# Mutating a nanobody against cyclic pyranopterin monophosphate synthase

The target was cyclic pyranopterin monophosphate synthase: MAKKGRLVVRQAHHERKRRVVVRQAQHERKPTARPEPVEGRALSHVDARGRVKMVDVGDKPVTSREAIARGSITMSREALRLIRRGAVKKGDPLQTARLAGILAAKQTPALIPLCHTLPLSSVNVELTARARGYDIEARVRTASQTGVEMEALTAVAVAALTVYDMLKAVDKTMVIGDIRVMLKSGGRSGTYRRI

The starting nanobody, numbered sequentially along its chain, was: QVQLVESGGALVQPGGSLRLSCAASGFTLSSYLVRWYRQAPGKEREWVAYIDSSGSDISYEDSVKGRFTISRDDARNTVYLQMNSLKPEDTAVYYCAKVSEEQLSTPYQSWGQGTQVTVSS

Predicted structure:
Amino acid sequence: MAKKGRLVVRQAHHERKRRVVVRQAQHERKPTARPEPVEGRALSHVDARGRVKMVDVGDKPVTSREAIARGSITMSREALRLIRRGAVKKGDPLQTARLAGILAAKQTPALIPLCHTLPLSSVNVELTARARGYDIEARVRTASQTGVEMEALTAVAVAALTVYDMLKAVDKTMVIGDIRVMLKSGGRSGTYRRI
Amino acid sequence: QVQLVESGGALVQPGGSLRLSCAASGFTLSSYLVRWYRQAPGKEREWVAYIDSSGSDISYEDSVKGRFTISRDDARNTVYLQMNSLKPEDTAVYYCAKVSEEQLSTPYQSWGQGTQVTVSS
């Protein structure tokens, strides 16, 4: 998560206002000569000499933080019917994927090198049938000094990989995709919500 | 008080027949699909048959096709598994399970006690 700003914004305060994460204004002028930036605006995982670093969060308050991520896996009708029938030989792919996602959220700092180790208070992973596959949603909560969007994204990714692994003998054309953050809240920069 | 209860298992000779029942109480089974499974001693539980909530989509595991018939009677809140031409390899405890048609994502499967089918001479 960058501390960088993003641009643009969102107008969303209400219930139905659409909020789109956008960051970019236009290109050209913004352009006056860039003032040489404050380093935090450039990248937070890079020090002043350009080396990769883990961001120090020790001065940030511990707050209640939440993130939701979503993704999908598409598959053939044959694979969908096997899941619906309960006929997958390796076991129930949906229960296995939920557990795998929960475990992956807890292992995120081992997988994503610059993420902090965080105490997770809740991890929920749900898979919902759609016409051509499954949608996957992970919701993660913590009380900590930094957010949990990477934990939510990792949970979705590993849940999807687990479904893929359990059905790949039947369908080699499955596609995992559309993995993105839907909600991030509880940090100093306020709530991000994707519509 | 929501329960599915399996019944109808017995000792039979090869070639015999049994009808198993999966009876729901405390809820209406008509909005659920139902699966039958079986577990022989020392083996993993395996899928046997499936019927959707409308009764129009039915499937069987290959080794039981042509011998077993799954059906539902929603007025009696029950799903049946008619087993004909039974063989010793059909010996197992048989279980039924329900799954919501809309979700298909059963977060947790709580198995009943099952019903024992033994096929031996």

All structures and binding outcomes described here were computed, not measured at the bench.

## Y50F, S59F, T106E and P107S

The binder's Tyr50 and Ser59 hydrogen-bonded to target Arg84 and Arg85, respectively. In CDR3, Thr106 grazed target Asp92 and Gln95, and the Pro107 backbone bonded to that glutamine. Together, the mutations likely made a far looser binder.

No reliable pose emerged. Losing the hydroxyls facing the arginines may have contributed.

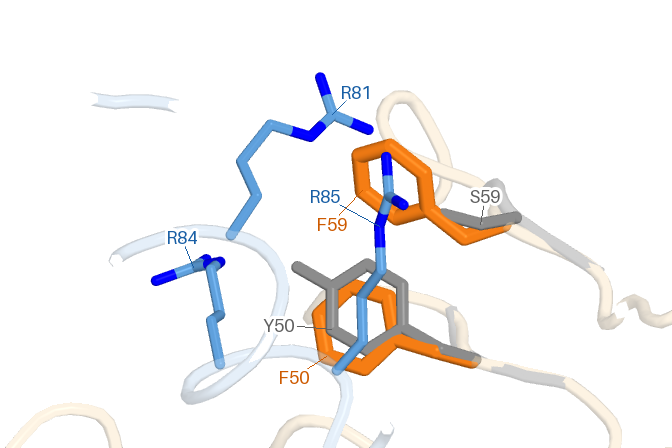
S59F and Y50F on the earlier pose, with old side chains gray, new ones orange, and target Arg81, Arg84 and Arg85 blue. Dashes in these pictures mark polar contacts in a single prediction; the description keeps to bonds found in a majority of the models.

## S59Y and E101Y

Back in the starting design, Ser59 lay against target Arg85, and Glu101 formed a salt bridge with target Arg84. The predicted effect of making both tyrosine was strongly detrimental.

This mutant could not be placed with confidence. Tyrosine cannot replace the glutamate's charge, and it may have been too bulky at position 59.

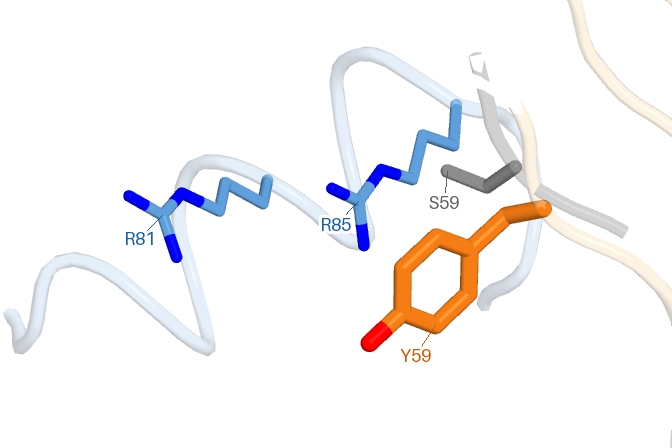
S59Y beside target Arg81 and Arg85.

## D57W and S59E

The binder's Asp57, near Ser59 in CDR2, formed a salt bridge with target Arg81. The predicted outcome of replacing both was a large loss of affinity.

The binding geometry was uncertain, but an acid at position 59 apparently could not compensate for trading the one at 57 for a large ring.

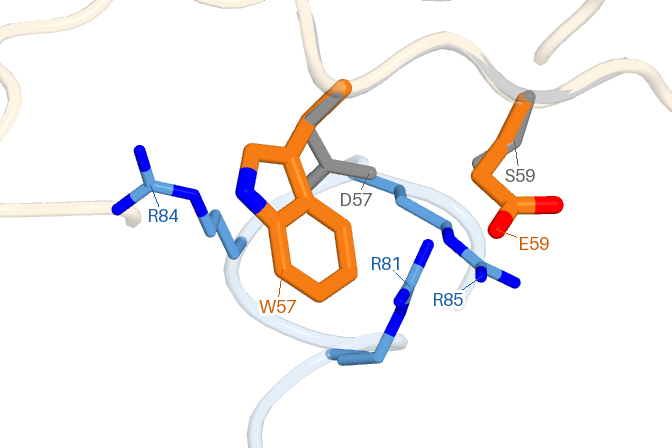
D57W and S59E on the earlier pose, with target Arg81, Arg84 and Arg85.

## D57Y and P107L

This mutant changed the binder's Asp57, the partner of target Arg81, and Pro107, whose backbone bonded to target Gln95. Its modelled binding was severely impaired.

There was no dependable complex to inspect. The missing charge was a plausible cause, although removing proline could also have reshaped CDR3.

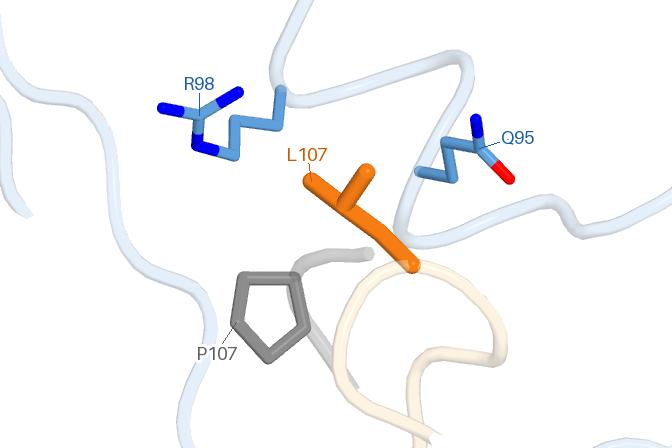
P107L near target Gln95 and Arg98.

## L33Q and Y50E

Leu33 in CDR1 rested on target Arg84, while the binder's Tyr50 covered both that arginine and Arg85. After these mutations, computed affinity fell far below that of the starting design.

The pose was unresolved. Arginine offers a flat face and an aliphatic stem as well as a charge, so an extra acid may have been poor compensation for lost packing.

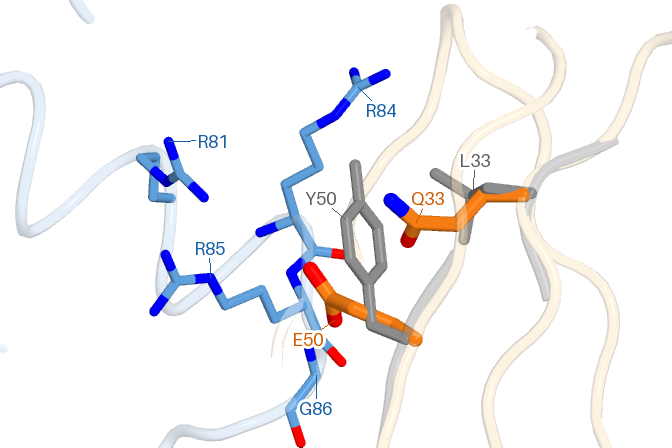
Y50E and L33Q on the earlier pose, with target Arg81, Arg84, Arg85 and Gly86.

## E101D and Q103L

In CDR3, Glu101 paired with target Arg84, and Gln103 had no lasting contact. This mutant was predicted to be an improved binder and became the best design so far.

Asp101 kept the salt bridge, the binder's Asp52 gained another to the same arginine, and Leu103 brushed target Thr128. The shorter acid may have settled the arginine between the aspartates, but neither mutation was tested alone.

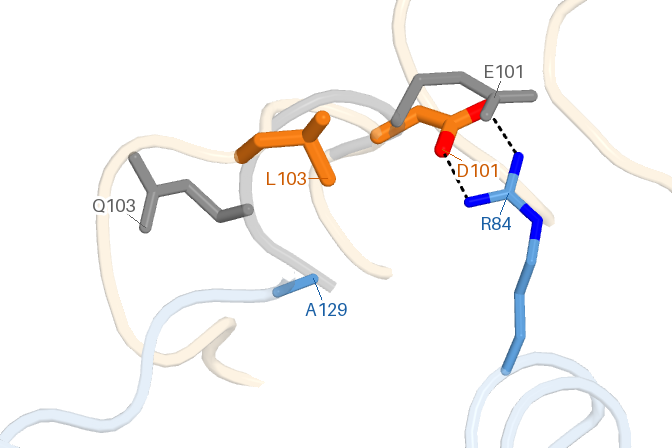
E101D and Q103L with target Arg84 and Ala129.

## S31N and L104T

Ser31 in CDR1 had no stable target contact, and the binder's Leu104 now only skimmed target Thr128. Mutating them likely made the binder tighter, and both changes were carried forward.

Asn31 stayed off the target, and Thr104 touched it as lightly as leucine had, so these contacts did not explain the gain.

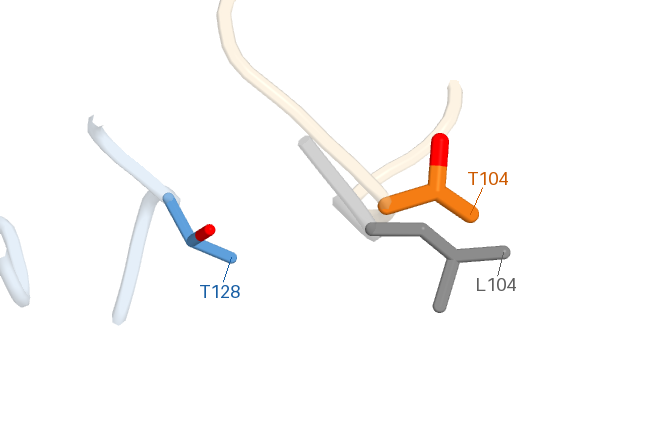
L104T beside target Thr128.

## E102S and L103I

In the updated binder, Glu102 had no regular partner and Leu103 leaned on target Ala129. The computed effect of this pair was strongly detrimental, and the mutant was set aside.

In a shifted pose, Ser102 met target Thr128, while Ile103 packed against target Leu94 and Arg98 and made a main-chain hydrogen bond with Leu127. However, the binder's Thr106 lost its own backbone bond to that leucine, and framework Tyr37 and Trp47 lost contacts with target Gly86. The rearrangement seemingly cost more than it returned.

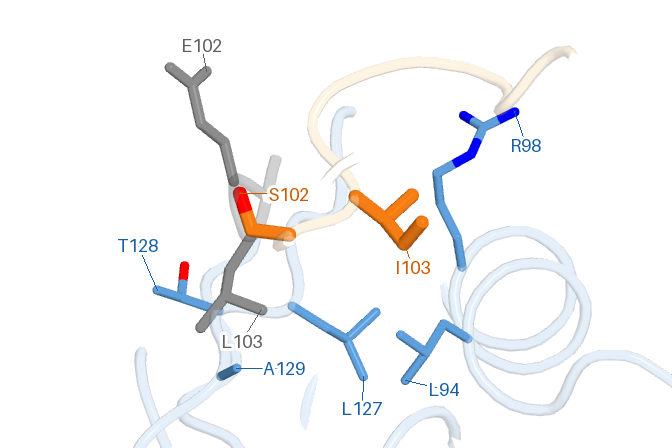
L103I and E102S with target Leu94, Arg98, Leu127 and Thr128, the old binder overlaid on the new pose.

## V34T, E102S, L103I and P107G

The same pair was next combined with changes at the binder's Val34, which had no steady contact, and Pro107, which lay on target Leu94 and bonded through its backbone to Gln95. The predicted outcome was a gain of affinity, making this the best design so far.

The pose shifted. Ile103 nestled among target Leu94, Gln95, Arg98 and Leu127, pairing backbones with the last. Ser102 lay against target Thr128 and hydrogen-bonded to the Ala129 backbone. The binder's Asp101 also reached that alanine, and its Thr104 and Ser105 engaged target Glu126. Gly107 made no lasting contact, and the binder's Tyr37, Tyr50 and Thr106 gave up hydrogen bonds.

Only V34T and P107G separated this mutant from the previous one, so one or both made the difference without steadily touching the target. Glycine perhaps freed CDR3 to lie along the target's strand.

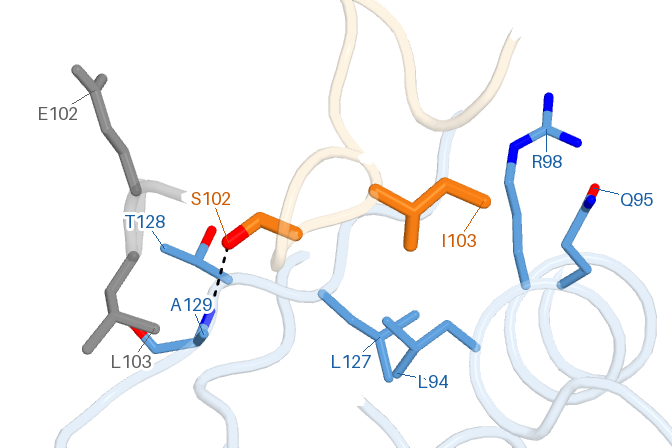
L103I and E102S with target Leu94, Gln95, Arg98 and Leu127 to Ala129, the old binder overlaid on the new pose.

## S59E and Y108N

The binder's Ser59 sat against target Arg85, while its Tyr108 hydrogen-bonded to target Asp92 and covered Leu94 and Gln95. With both replaced, predicted binding was greatly impaired.

Asn108 lost hold of the target, and Glu59 lay against target Arg81 in a shifted pose. The binder's Asp52 and Asp57 gained salt bridges to target Arg84, but its Arg35 and Trp47 lost bonds to the target's Arg85 backbone. Extra charge pairs apparently could not replace those bonds and the aromatic packing.

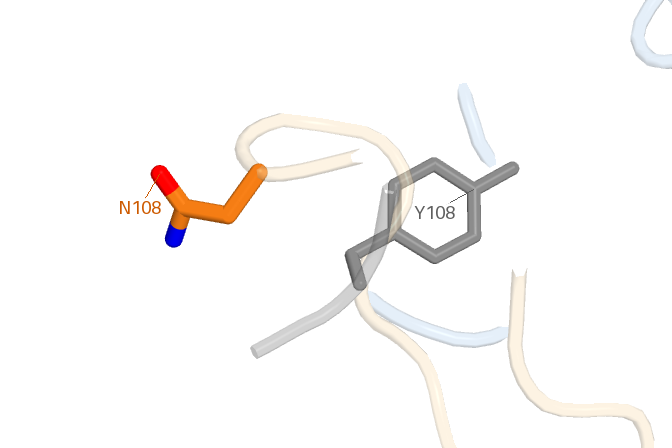
Y108N, with the old binder overlaid on the new pose.

## S100K, D101E, I103N and T104L

In CDR3, Ser100 had no steady partner, Asp101 held target Arg84 and Ala129, Ile103 filled the patch around target Leu94, and Thr104 met target Glu126. After these mutations, the binder showed a large computed loss of affinity against the best design so far.

The pose moved. Glu101 kept the salt bridge, but Lys100 and Asn103 found no stable contact, Leu104 made only glancing ones, and the binder's Ser102 left the strand. Putting a polar amide in the isoleucine's largely hydrophobic seat was one likely cause.

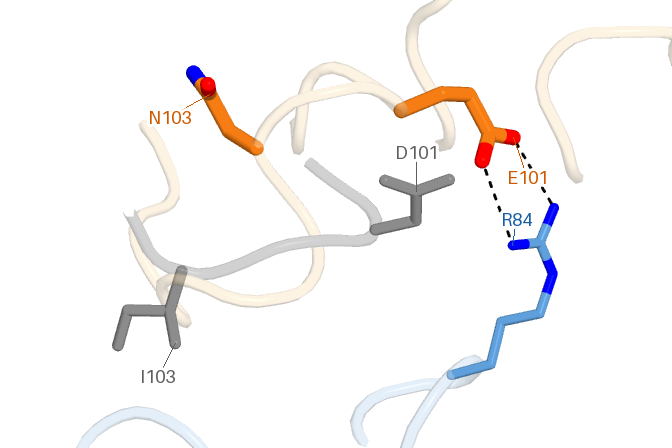
I103N and D101E with target Arg84, the old binder overlaid on the new pose.

## V99A and I103Q

The binder's Val99 made no persistent contact, whereas its Ile103 spanned the target's Leu94 helix and Leu127 strand. The prediction for this mutant was a much poorer binder.

Gln103 hydrogen-bonded to target Thr128 instead. As the pose shifted, the binder's Tyr50 regained its bond to target Arg84, but its Leu33, Asp101 and Ser102 lost packing. This again suggested a need for a nonpolar residue at 103, though V99A could have disturbed the loop's base.

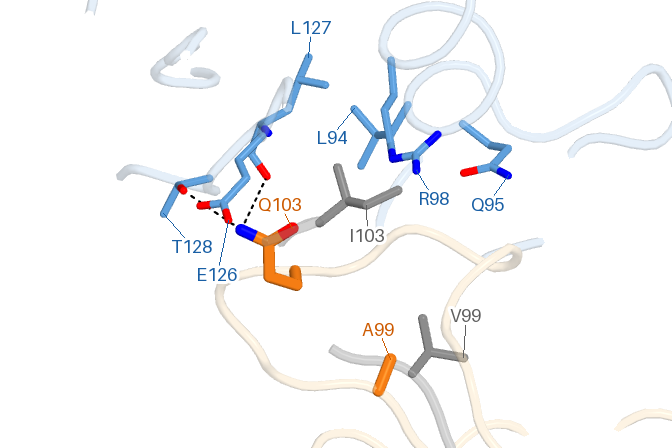
I103Q and V99A with target Leu94, Gln95, Arg98 and Glu126 to Thr128.

## N31S, T34V, I103Q and T104V

Here the binder's Asn31 and Thr34, both off the interface, reverted, alongside changes to Ile103 and Thr104, which lay on target Leu127 and Glu126. The combination likely made binding far looser.

In the altered pose, Gln103 merely brushed target Leu127, Val104 grazed target Leu94 and Tyr134, and the binder's Asp101 and Ser102 lost their strand contacts. Removing the isoleucine probably unseated CDR3, although the reversions may also have mattered.

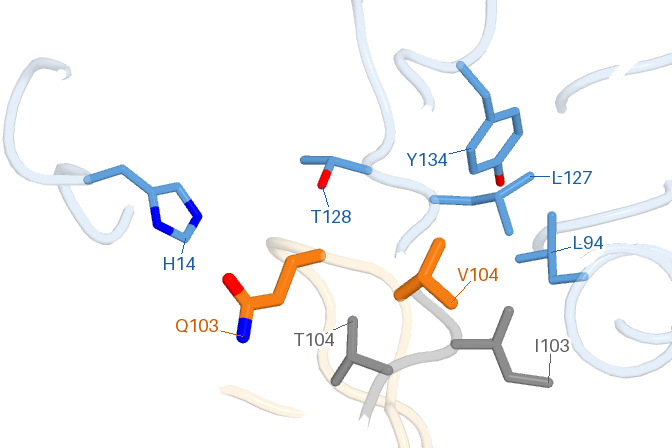
I103Q and T104V with target Leu94, Leu127, Thr128 and Tyr134, the old binder overlaid on the new pose.

## D57S and S105R

In the best design so far, Asp57 formed salt bridges with target Arg81 and Arg85, and the Ser105 backbone bonded to target Glu126. The modelled effect of mutating both was highly unfavorable.

Arg105 preserved the backbone bond, whereas Ser57 scarcely reached target Arg85. The lost salt bridges were therefore the likelier explanation.

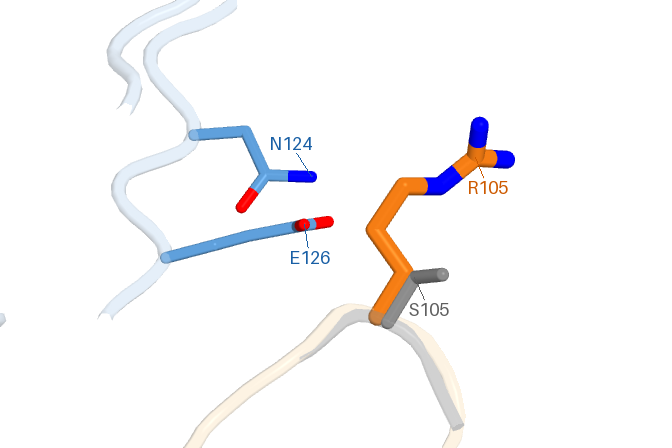
S105R near target Asn124 and Glu126.

## S102W and Y108R

The binder's Ser102 fitted against target Thr128 and Ala129, and its Tyr108 against target Asp92, Leu94 and Gln95. The predicted outcome of these mutations was a steep drop in affinity.

The nanobody adopted a different pose, with neither new residue in steady contact. Tryptophan may have been too large beside the strand, and arginine a poor substitute for the ring despite the nearby aspartate.

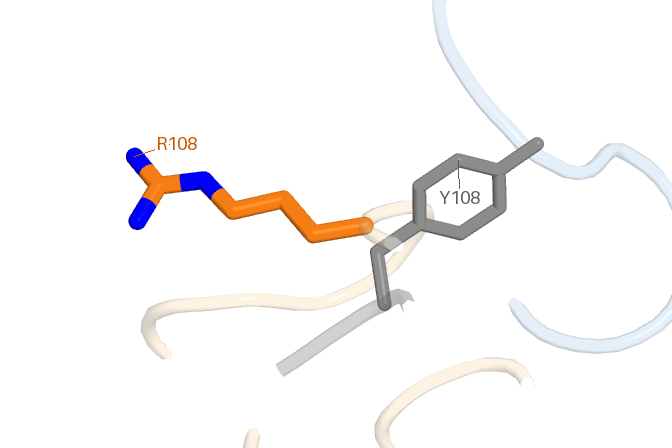
Y108R, with the old binder overlaid on the new pose.

## Y50W, D52Y, D57E and Y108T

In CDR2, Tyr50 packed against target Arg84 and Arg85, Asp52 skimmed the former, and Asp57 bridged target Arg81 and Arg85. The binder's Tyr108 bonded to target Asp92. Changing all four left computed binding badly impaired.

No trustworthy pose was found. Larger side chains may have crowded the arginines even with the charge at 57 preserved, and threonine could hardly match tyrosine's reach.

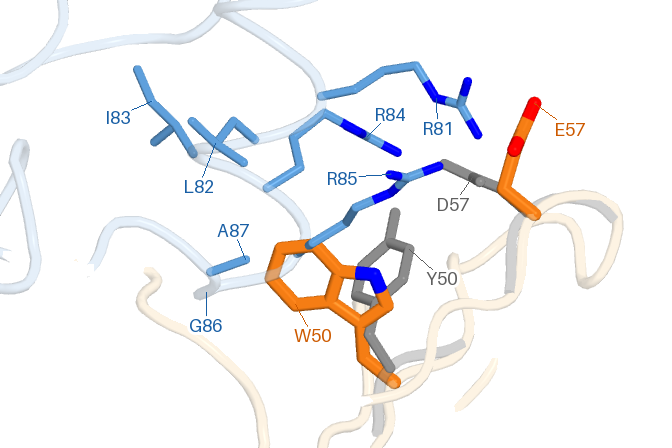
Y50W and D57E on the earlier pose, with target Arg81 through Ala87.

## R35N, D57R, D101V and S102Q

Arg35 in CDR1 hydrogen-bonded to the backbone of target Ile83, Arg84 and Arg85 at a helix end. The binder's Asp57 and Asp101 paired with the target's arginines, and its Ser102 with the target's Ala129 backbone. After these mutations, expected affinity was far below that of the best design so far.

The complex could not be modelled reliably. Removing both acids, facing arginine with arginine and shortening the residue at the helix end could each have contributed.

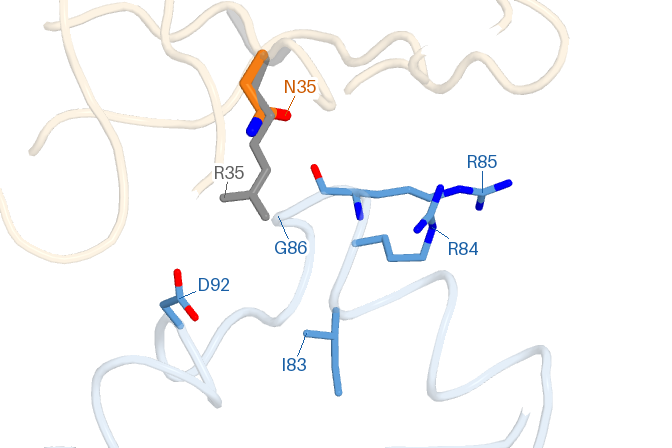
R35N on the earlier pose, with target Ile83 through Gly86 and Asp92.

## The final design and what the target wants

The best design overall carried S31N, V34T, E101D, E102S, Q103I, L104T and P107G, and was predicted to bind far better than the start, with a confidently modelled interface.

Its sequence was: QVQLVESGGALVQPGGSLRLSCAASGFTLSNYLTRWYRQAPGKEREWVAYIDSSGSDISYEDSVKGRFTISRDDARNTVYLQMNSLKPEDTAVYYCAKVSDSITSTGYQSWGQGTQVTVSS

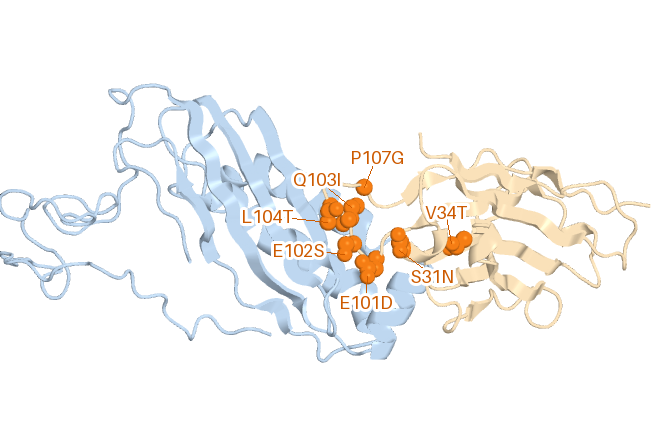
The final complex, with the target pale blue, the binder pale orange and side chains that differ from the start as orange spheres.

Around target Arg81, Arg84 and Arg85, the predictions favored aspartates at binder positions 57 and 101, packing from Leu33 and Tyr50, and a small serine at 59. The binder's Arg35 and Trp47 supplied hydrogen bonds to the backbone at the helix end.

Along the target's Glu126 to Ala129 strand and neighboring Leu94 helix, they favored a CDR3 with a small polar Ser102, a hydrophobic Ile103, contacts from Thr104 and the Ser105 backbone, and an aromatic Tyr108. The Ser102 and Ile103 pair paid off only when Thr34 and Gly107 came with it.

The predictions disfavored mutants that removed the key acids, added bulk in CDR2 or at 102, made 103 polar, or lost the ring at 108. Because mutations always came in groups, these preferences for individual positions remained inferences.